Biochemist: The target is Hin recombinase from an unclassified Rhodococcus, possibly just one domain of it: MATLEHPAPPPKTSRACPSCGHEPATRSEAAHQRADLAVSWLYLDSEVPGVIIARHHCRSCQPEEPAVDVACTVCGDGPILVGELAIGAATNSAPPEPVQRWLTEEGWQMEPTLLCPDHA

The starting nanobody, numbered sequentially along its chain, is: QVQLVESGGGLVQAGGSLRLSCAASGLTISDYVMGWFRQAPGKEREFVAAISRSGRTLYADSVKGRFTISRDNSKNTQYLQMNSLKPEDTAVYYCAANSSGTLNIIEAYEYWGQGTQVTVSS

Computed backbone of the complex, before any changes:
């Protein structure tokens, strides 16, 4: 089980940010927000060792903590690592072990190169 | 030979706008996280904005809603649109790139431009 918790309670509408409740004002902002919310931001659980929590952020509530993207070699898509996970990835030039486990469980191929489930 | 070259800096009155460009050679920008940093006199270089390899953007709180990072892969160039400029935005602005996926960790950025001066007058 990669995470123990759901993201913040679901928004009142499918367009509202699940983390902060921000509602887009224009059609253009709504499109950008849908794209932003498709990305998983991965945090290390501060209470349960080795557990990954996935969250979703609009531009208004993006974290200020260290952040590192994990990118499929073919398409560039992937989660964004936050905090300790990001620092670990930057330091070692490789995803931390809990992230590697999360990726494997999500269907990613790790070797010989990083590929998302669609390209694995 | 990687080279990042900034342009578009200058003197502007408070409330004004500038668009910075960073033309890259020796790397394909879509394979890199591209970022903007700035350094005001007497201060440390600080994160401004980054665009991930998938096109996701991240901004420092001090510039959110006013600055927009973008890239044009066909021109191998990234941009920073700066609106509603304040005197506090006065700094040398640096284009930077890394292949590690780092968005906002300055120490992990591998390549740097020479910088372009932005001066915002009251």
């Amino acid at each position: 089980m990669a995470t123990l918790e759901h993201p913040a309670p679901p928004p009142k509408t499918s367009r509202a940010c699940p983390s902060c409740g921000h509602e887009p004002a224009t059609r253009s902002e709504a499109a950008h927000q849908r794209a932003d919310l498709a990305v998983s931001w991965l945090y290390l659980d501060s209470e349960v060792p080795g557990v990954i929590i996935a969250r979703h952020h609009c531009r208004s509530c993006q974290p200020e903590e260290p952040a590192v993207d994990v990118a499929c070699t073919v398409c560039g898509d992937g989660p964004i690592l936050v905090g300790e996970l990001a620092i670990g990835a930057a330091t070692n030039s490789a995803p931390p072990e809990p992230v590697q486990r999360w990726l494997t469980e999500e269907g990613w191929q790790m070797e010989p190169t990083l590929l998302c489930p669609d390209h694995a | 030979q990687v080279q990042l070259v900034e342009s578009g800096g200058g003197l502007v009155q408070a409330g004004g706008s500038l668009r910075l460009s960073c033309a890259a050679s020796g790397l394909t920008i879509s394979d890199y996280v591209m970022g903007w940093f700035r350094q005001a006199p007497g201060k440390e270089r600080e994160f401004v904005a980054a665009i991930s390899r998938s096109g996701r953007t991240l901004y420092a709180d001090s510039v959110k809603g006013r600055f927009t990072i973008s890239r044009d892969n066909s021109k191998n160039t990234q941009y920073l649109q700066m609106n509603s400029l304040k005197p506090e935005d006065t700094a040398v602005y640096y284009c930077a790139a890394n292949s590690s996926g780092t968005l906002n960790i300055i120490e992990a950025y591998e390549y740097w431009g020479q910088g372009t001066q932005v001066t915002v007058s009251s």

Structural biologist: Every structure and binding outcome here comes from computation rather than experiment.

Biochemist: In the first round, how does N104Y, in the binder's CDR3, stack up against the starting design?

Structural biologist: Far behind it in predicted binding. N104 hydrogen-bonds to the target backbone at E65 and A67 and rests against P66. With tyrosine, the binder cannot be placed reliably. Presumably the bulky ring cannot stand in for the small amide.

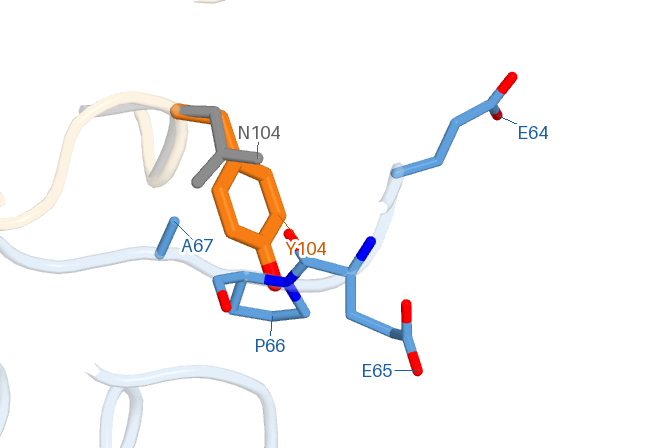
N104Y laid onto the starting pose near target E64 to A67, with the old side chain gray, the new one orange and target residues blue. These views use one predicted model apiece and draw its polar contacts as dashes; the text follows the consensus of the predictions, so the two can differ.

Biochemist: Can G101P, also in CDR3, be regarded as beneficial?

Structural biologist: No, it is predicted to be highly detrimental. Proline keeps glycine's backbone hydrogen bond to target D69 and adds contact with V68 and D69. But binder R53 loses its hydrogen bonds and salt bridge to D69, and new links from binder S54 and R56 apparently cannot compensate.

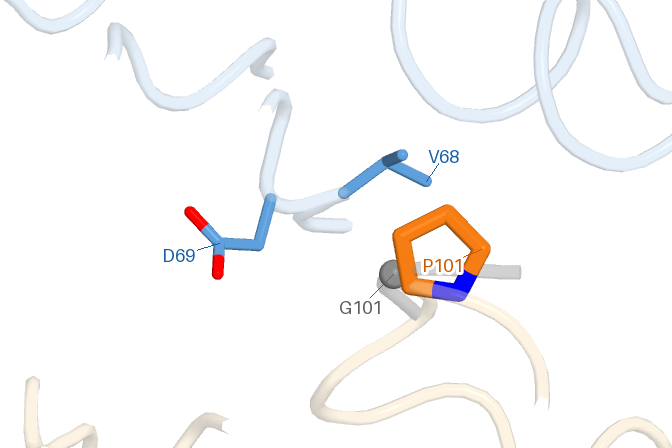
G101P beside target V68 and D69.

Biochemist: What's the likely effect of S52I, in CDR2?

Structural biologist: Likely no real change in binding. Either side chain lies against target D69. Nearby contacts shuffle, with binder L103 trading target I80 for V68 and D69, to no net advantage.

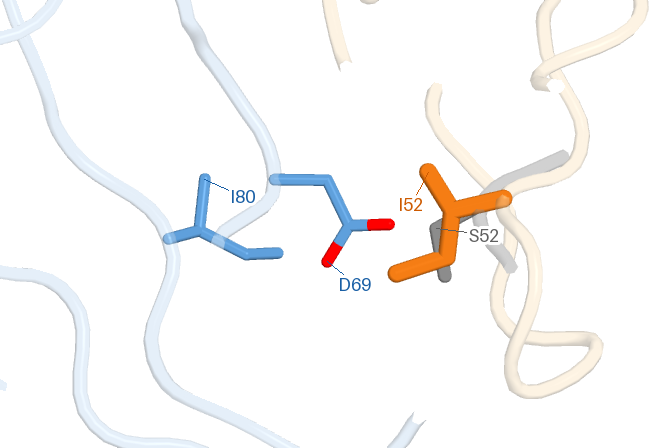
S52I with target D69 and I80.

Biochemist: How does R56K, in CDR2, compare with the working design?

Structural biologist: It is predicted to come out ahead, and becomes the working design. Arginine lies against target V39. Lysine keeps that contact and adds I80, a salt bridge to D69 and a hydrogen bond to the G78 backbone. Binder S54 and Y59 also gain hydrogen bonds, to target G76 and Q62, while R53 loses one to D69. The charge is unchanged, so the slimmer side chain probably just fits better.

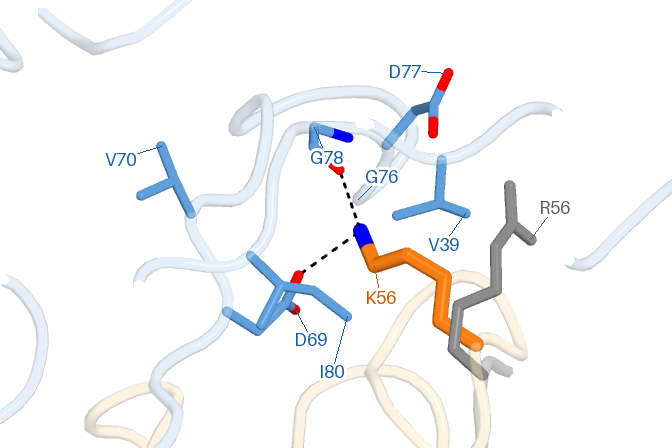
R56K among target V39, D69, G78 and I80.

Biochemist: Does S54T, in the same loop, help?

Structural biologist: No, it is predicted to be inconsequential. Threonine stays against target G76 but drops serine's hydrogen bond to that backbone, suggesting the bond is dispensable.

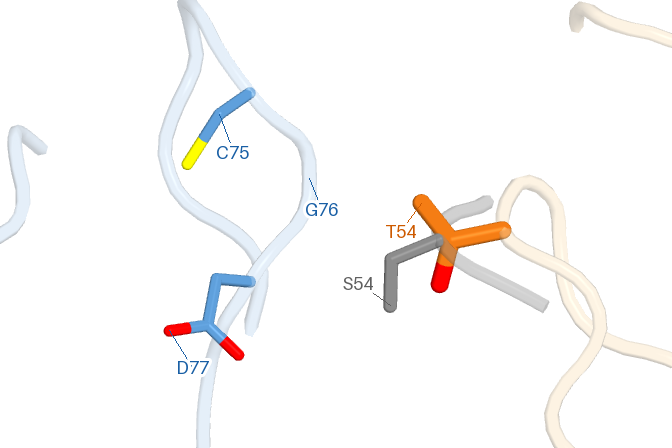
S54T near target C75, G76 and D77.

Biochemist: What should we expect from L103V, in CDR3?

Structural biologist: Likely a large loss in binding. The backbone hydrogen bond and contact with target A67 survive, but valine touches V68 instead of I80. Leucine's extra reach into the hydrophobic patch seems important, although S52I lost the I80 contact harmlessly, so that alone cannot explain it.

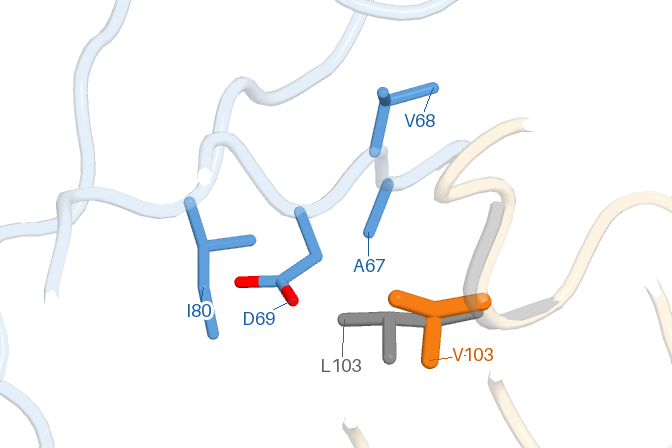
L103V with target A67, V68, D69 and I80.

Biochemist: Where does T102E, next door, stand against the working design?

Structural biologist: Roughly level in predicted binding. Threonine only grazes target A67, V68 and A90. Glutamate sits more fully against V68 and A90, but those nonpolar residues offer its charge no partner.

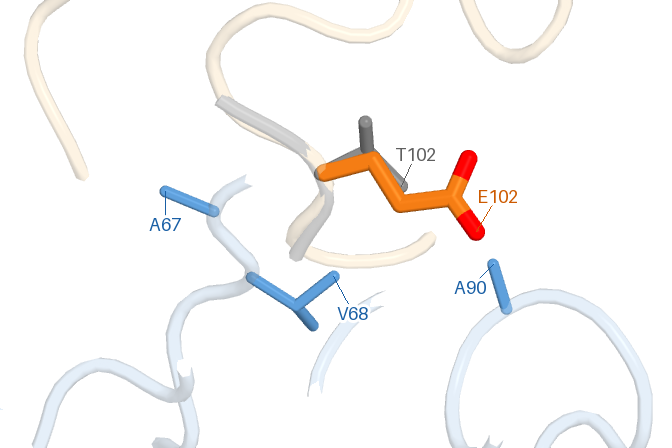
T102E near target A67, V68 and A90.

Biochemist: Is N104V beneficial in this round?

Structural biologist: No, it is predicted to be severely detrimental, and no trustworthy binding arrangement emerges. Valine's side chain cannot make asparagine's hydrogen bonds to target E65 and A67. Since it is small, bulk alone probably doesn't explain the tyrosine result.

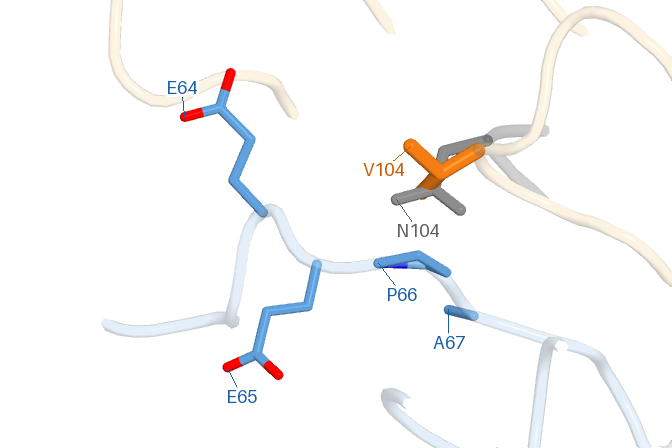
N104V with target E64, E65, P66 and A67.

Biochemist: What's the likely effect of G101S?

Structural biologist: Likely a loss in binding, though milder than with proline. Serine retains the backbone bond to target D69 and adds another hydrogen bond there, as do binder S52 and S54. The contacts don't explain the loss. Perhaps the loop needs a backbone shape that glycine adopts most easily.

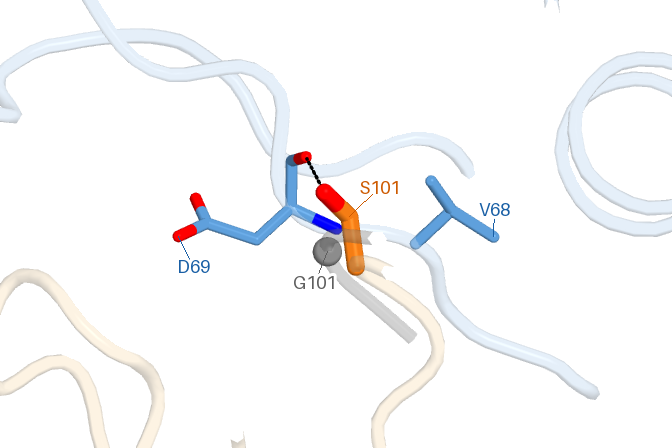
G101S beside target V68 and D69.

Biochemist: How does S52G stack up?

Structural biologist: The predictions put it about level with the working design. Glycine nearly gives up serine's contact with target D69, while binder L103 picks one up. With isoleucine also tolerated, this side chain seems to matter little.

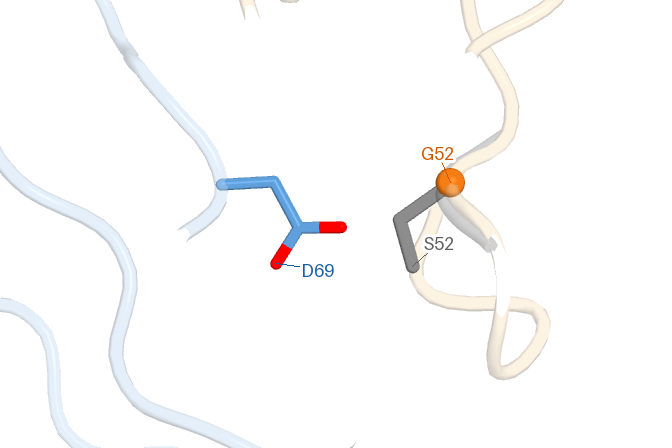
S52G near target D69.

Biochemist: Can I105T, in CDR3, be counted as beneficial?

Structural biologist: No, its predicted effect is negligible. Isoleucine leans on target P66, whereas threonine only brushes it, so that hydrophobic contact looks peripheral.

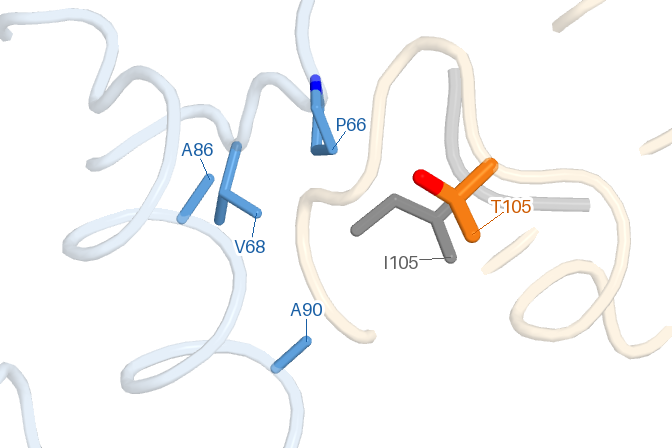
I105T with target P66, V68, A86 and A90.

Biochemist: What is T102A likely to do?

Structural biologist: Likely a gain in binding, so it joins R56K in the working design. Alanine keeps threonine's faint contacts with target A67 and V68 and loses the one with A90. Binder L103 gains contact with target D69, and binder Y59 leaves target R59. These small shifts don't clearly explain the gain, though the loop may settle more comfortably with alanine.

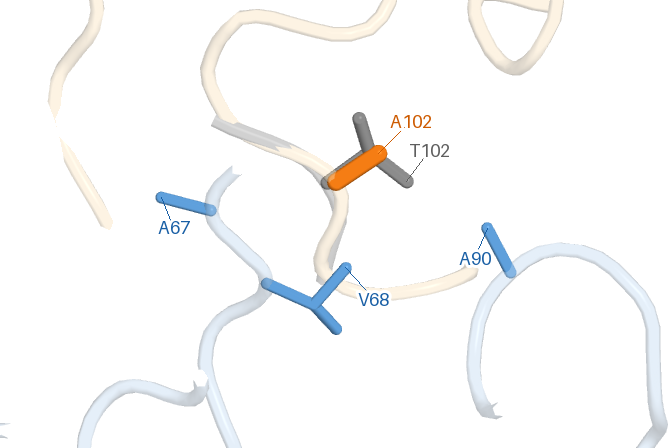
T102A near target A67, V68 and A90.

Biochemist: How does T57V, in CDR2, fare against the new working design?

Structural biologist: Roughly level in predicted binding. The hydrogen bond to target Q62 comes from the binder's backbone, so it survives the loss of the hydroxyl. Valine adds contact with target R59, without evident benefit.

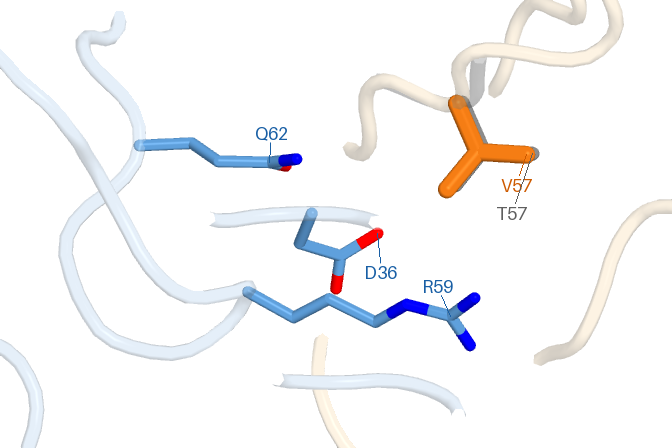
T57V with target D36, R59 and Q62.

Biochemist: Is G101H beneficial for engaging the target?

Structural biologist: No, it is predicted to do substantial harm. Histidine keeps the backbone bond to target D69 and presses against it. Binder R53 loses its hydrogen bond and salt bridge to D69 and its contact with A71, while K56 gains contacts with D69 and V70. As with proline, the added bulk seems to displace R53.

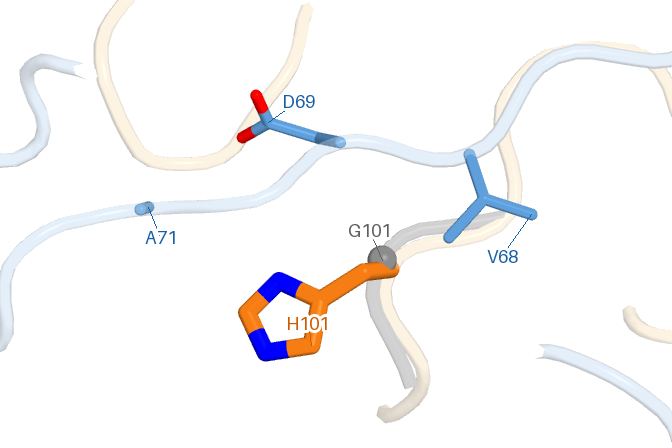
G101H with target V68, D69 and A71.

Biochemist: What's the likely effect of N104V now that T102A is in place?

Structural biologist: Again, likely a large loss in binding. This time valine is modelled against target P66, but the hydrogen bonds to E65 and A67 are gone. That supports the idea that asparagine's polar bonds matter more than filling the space.

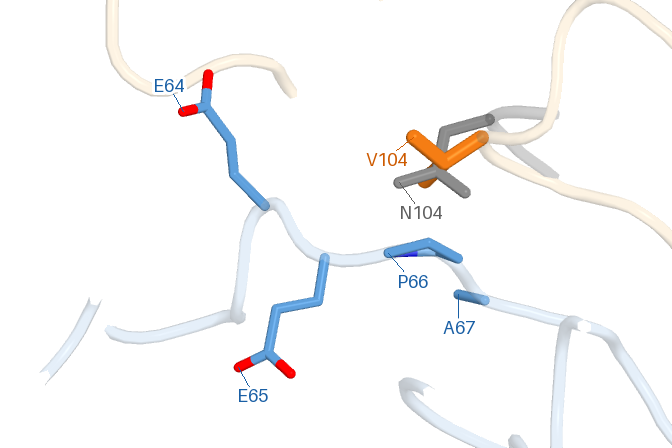
N104V on the updated design, with target E64 to A67.

Biochemist: How does K56Y stack up against the working design?

Structural biologist: About even in predicted binding, so lysine stays. In this design lysine touches target V39 and I80, hydrogen-bonds to G78 and forms its salt bridge with D77 rather than D69. Tyrosine keeps only I80, but adds D36, W41 and a hydrogen bond to Q62, while a few neighboring contacts shift. A positive charge therefore seems optional, given other suitable contacts.

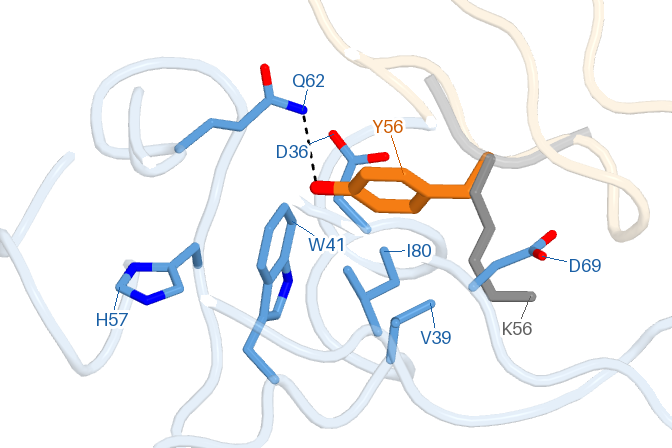
K56Y among target D36, V39, W41, Q62 and I80.

Biochemist: Which design is best overall?

Structural biologist: R56K/T102A, which has a confidently modelled interface and is predicted to bind better than the start: QVQLVESGGGLVQAGGSLRLSCAASGLTISDYVMGWFRQAPGKEREFVAAISRSGKTLYADSVKGRFTISRDNSKNTQYLQMNSLKPEDTAVYYCAANSSGALNIIEAYEYWGQGTQVTVSS

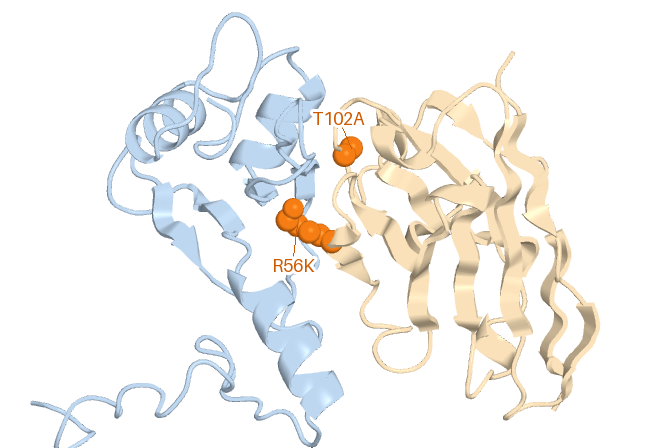
The final complex, with the target pale blue, the binder pale orange and the changed side chains as orange spheres.

Biochemist: So what does this target want from a binder?

Structural biologist: The predictions favor a CDR3 that hydrogen-bonds along the target's backbone from E65 to D69. Three binder positions appear to carry the interface: glycine at 101 against target D69, leucine at 103 reaching A67 and I80, and asparagine at 104 bonding to E65 and A67. Between them, alanine is preferred at 102.

In CDR2, lysine at 56 is favored over arginine, and tyrosine does about as well. Both reach target I80 and make a hydrogen bond nearby. Binder R53's salt bridge to D69 looks worth preserving, although R53 itself is never varied. Binder positions 52, 54, 57 and 105 tolerate the changes tried.

The predictions argue against adding a side chain at 101, shortening L103 to valine, or replacing the amide at 104 with a hydrophobic or aromatic group, even when a change brings new contacts.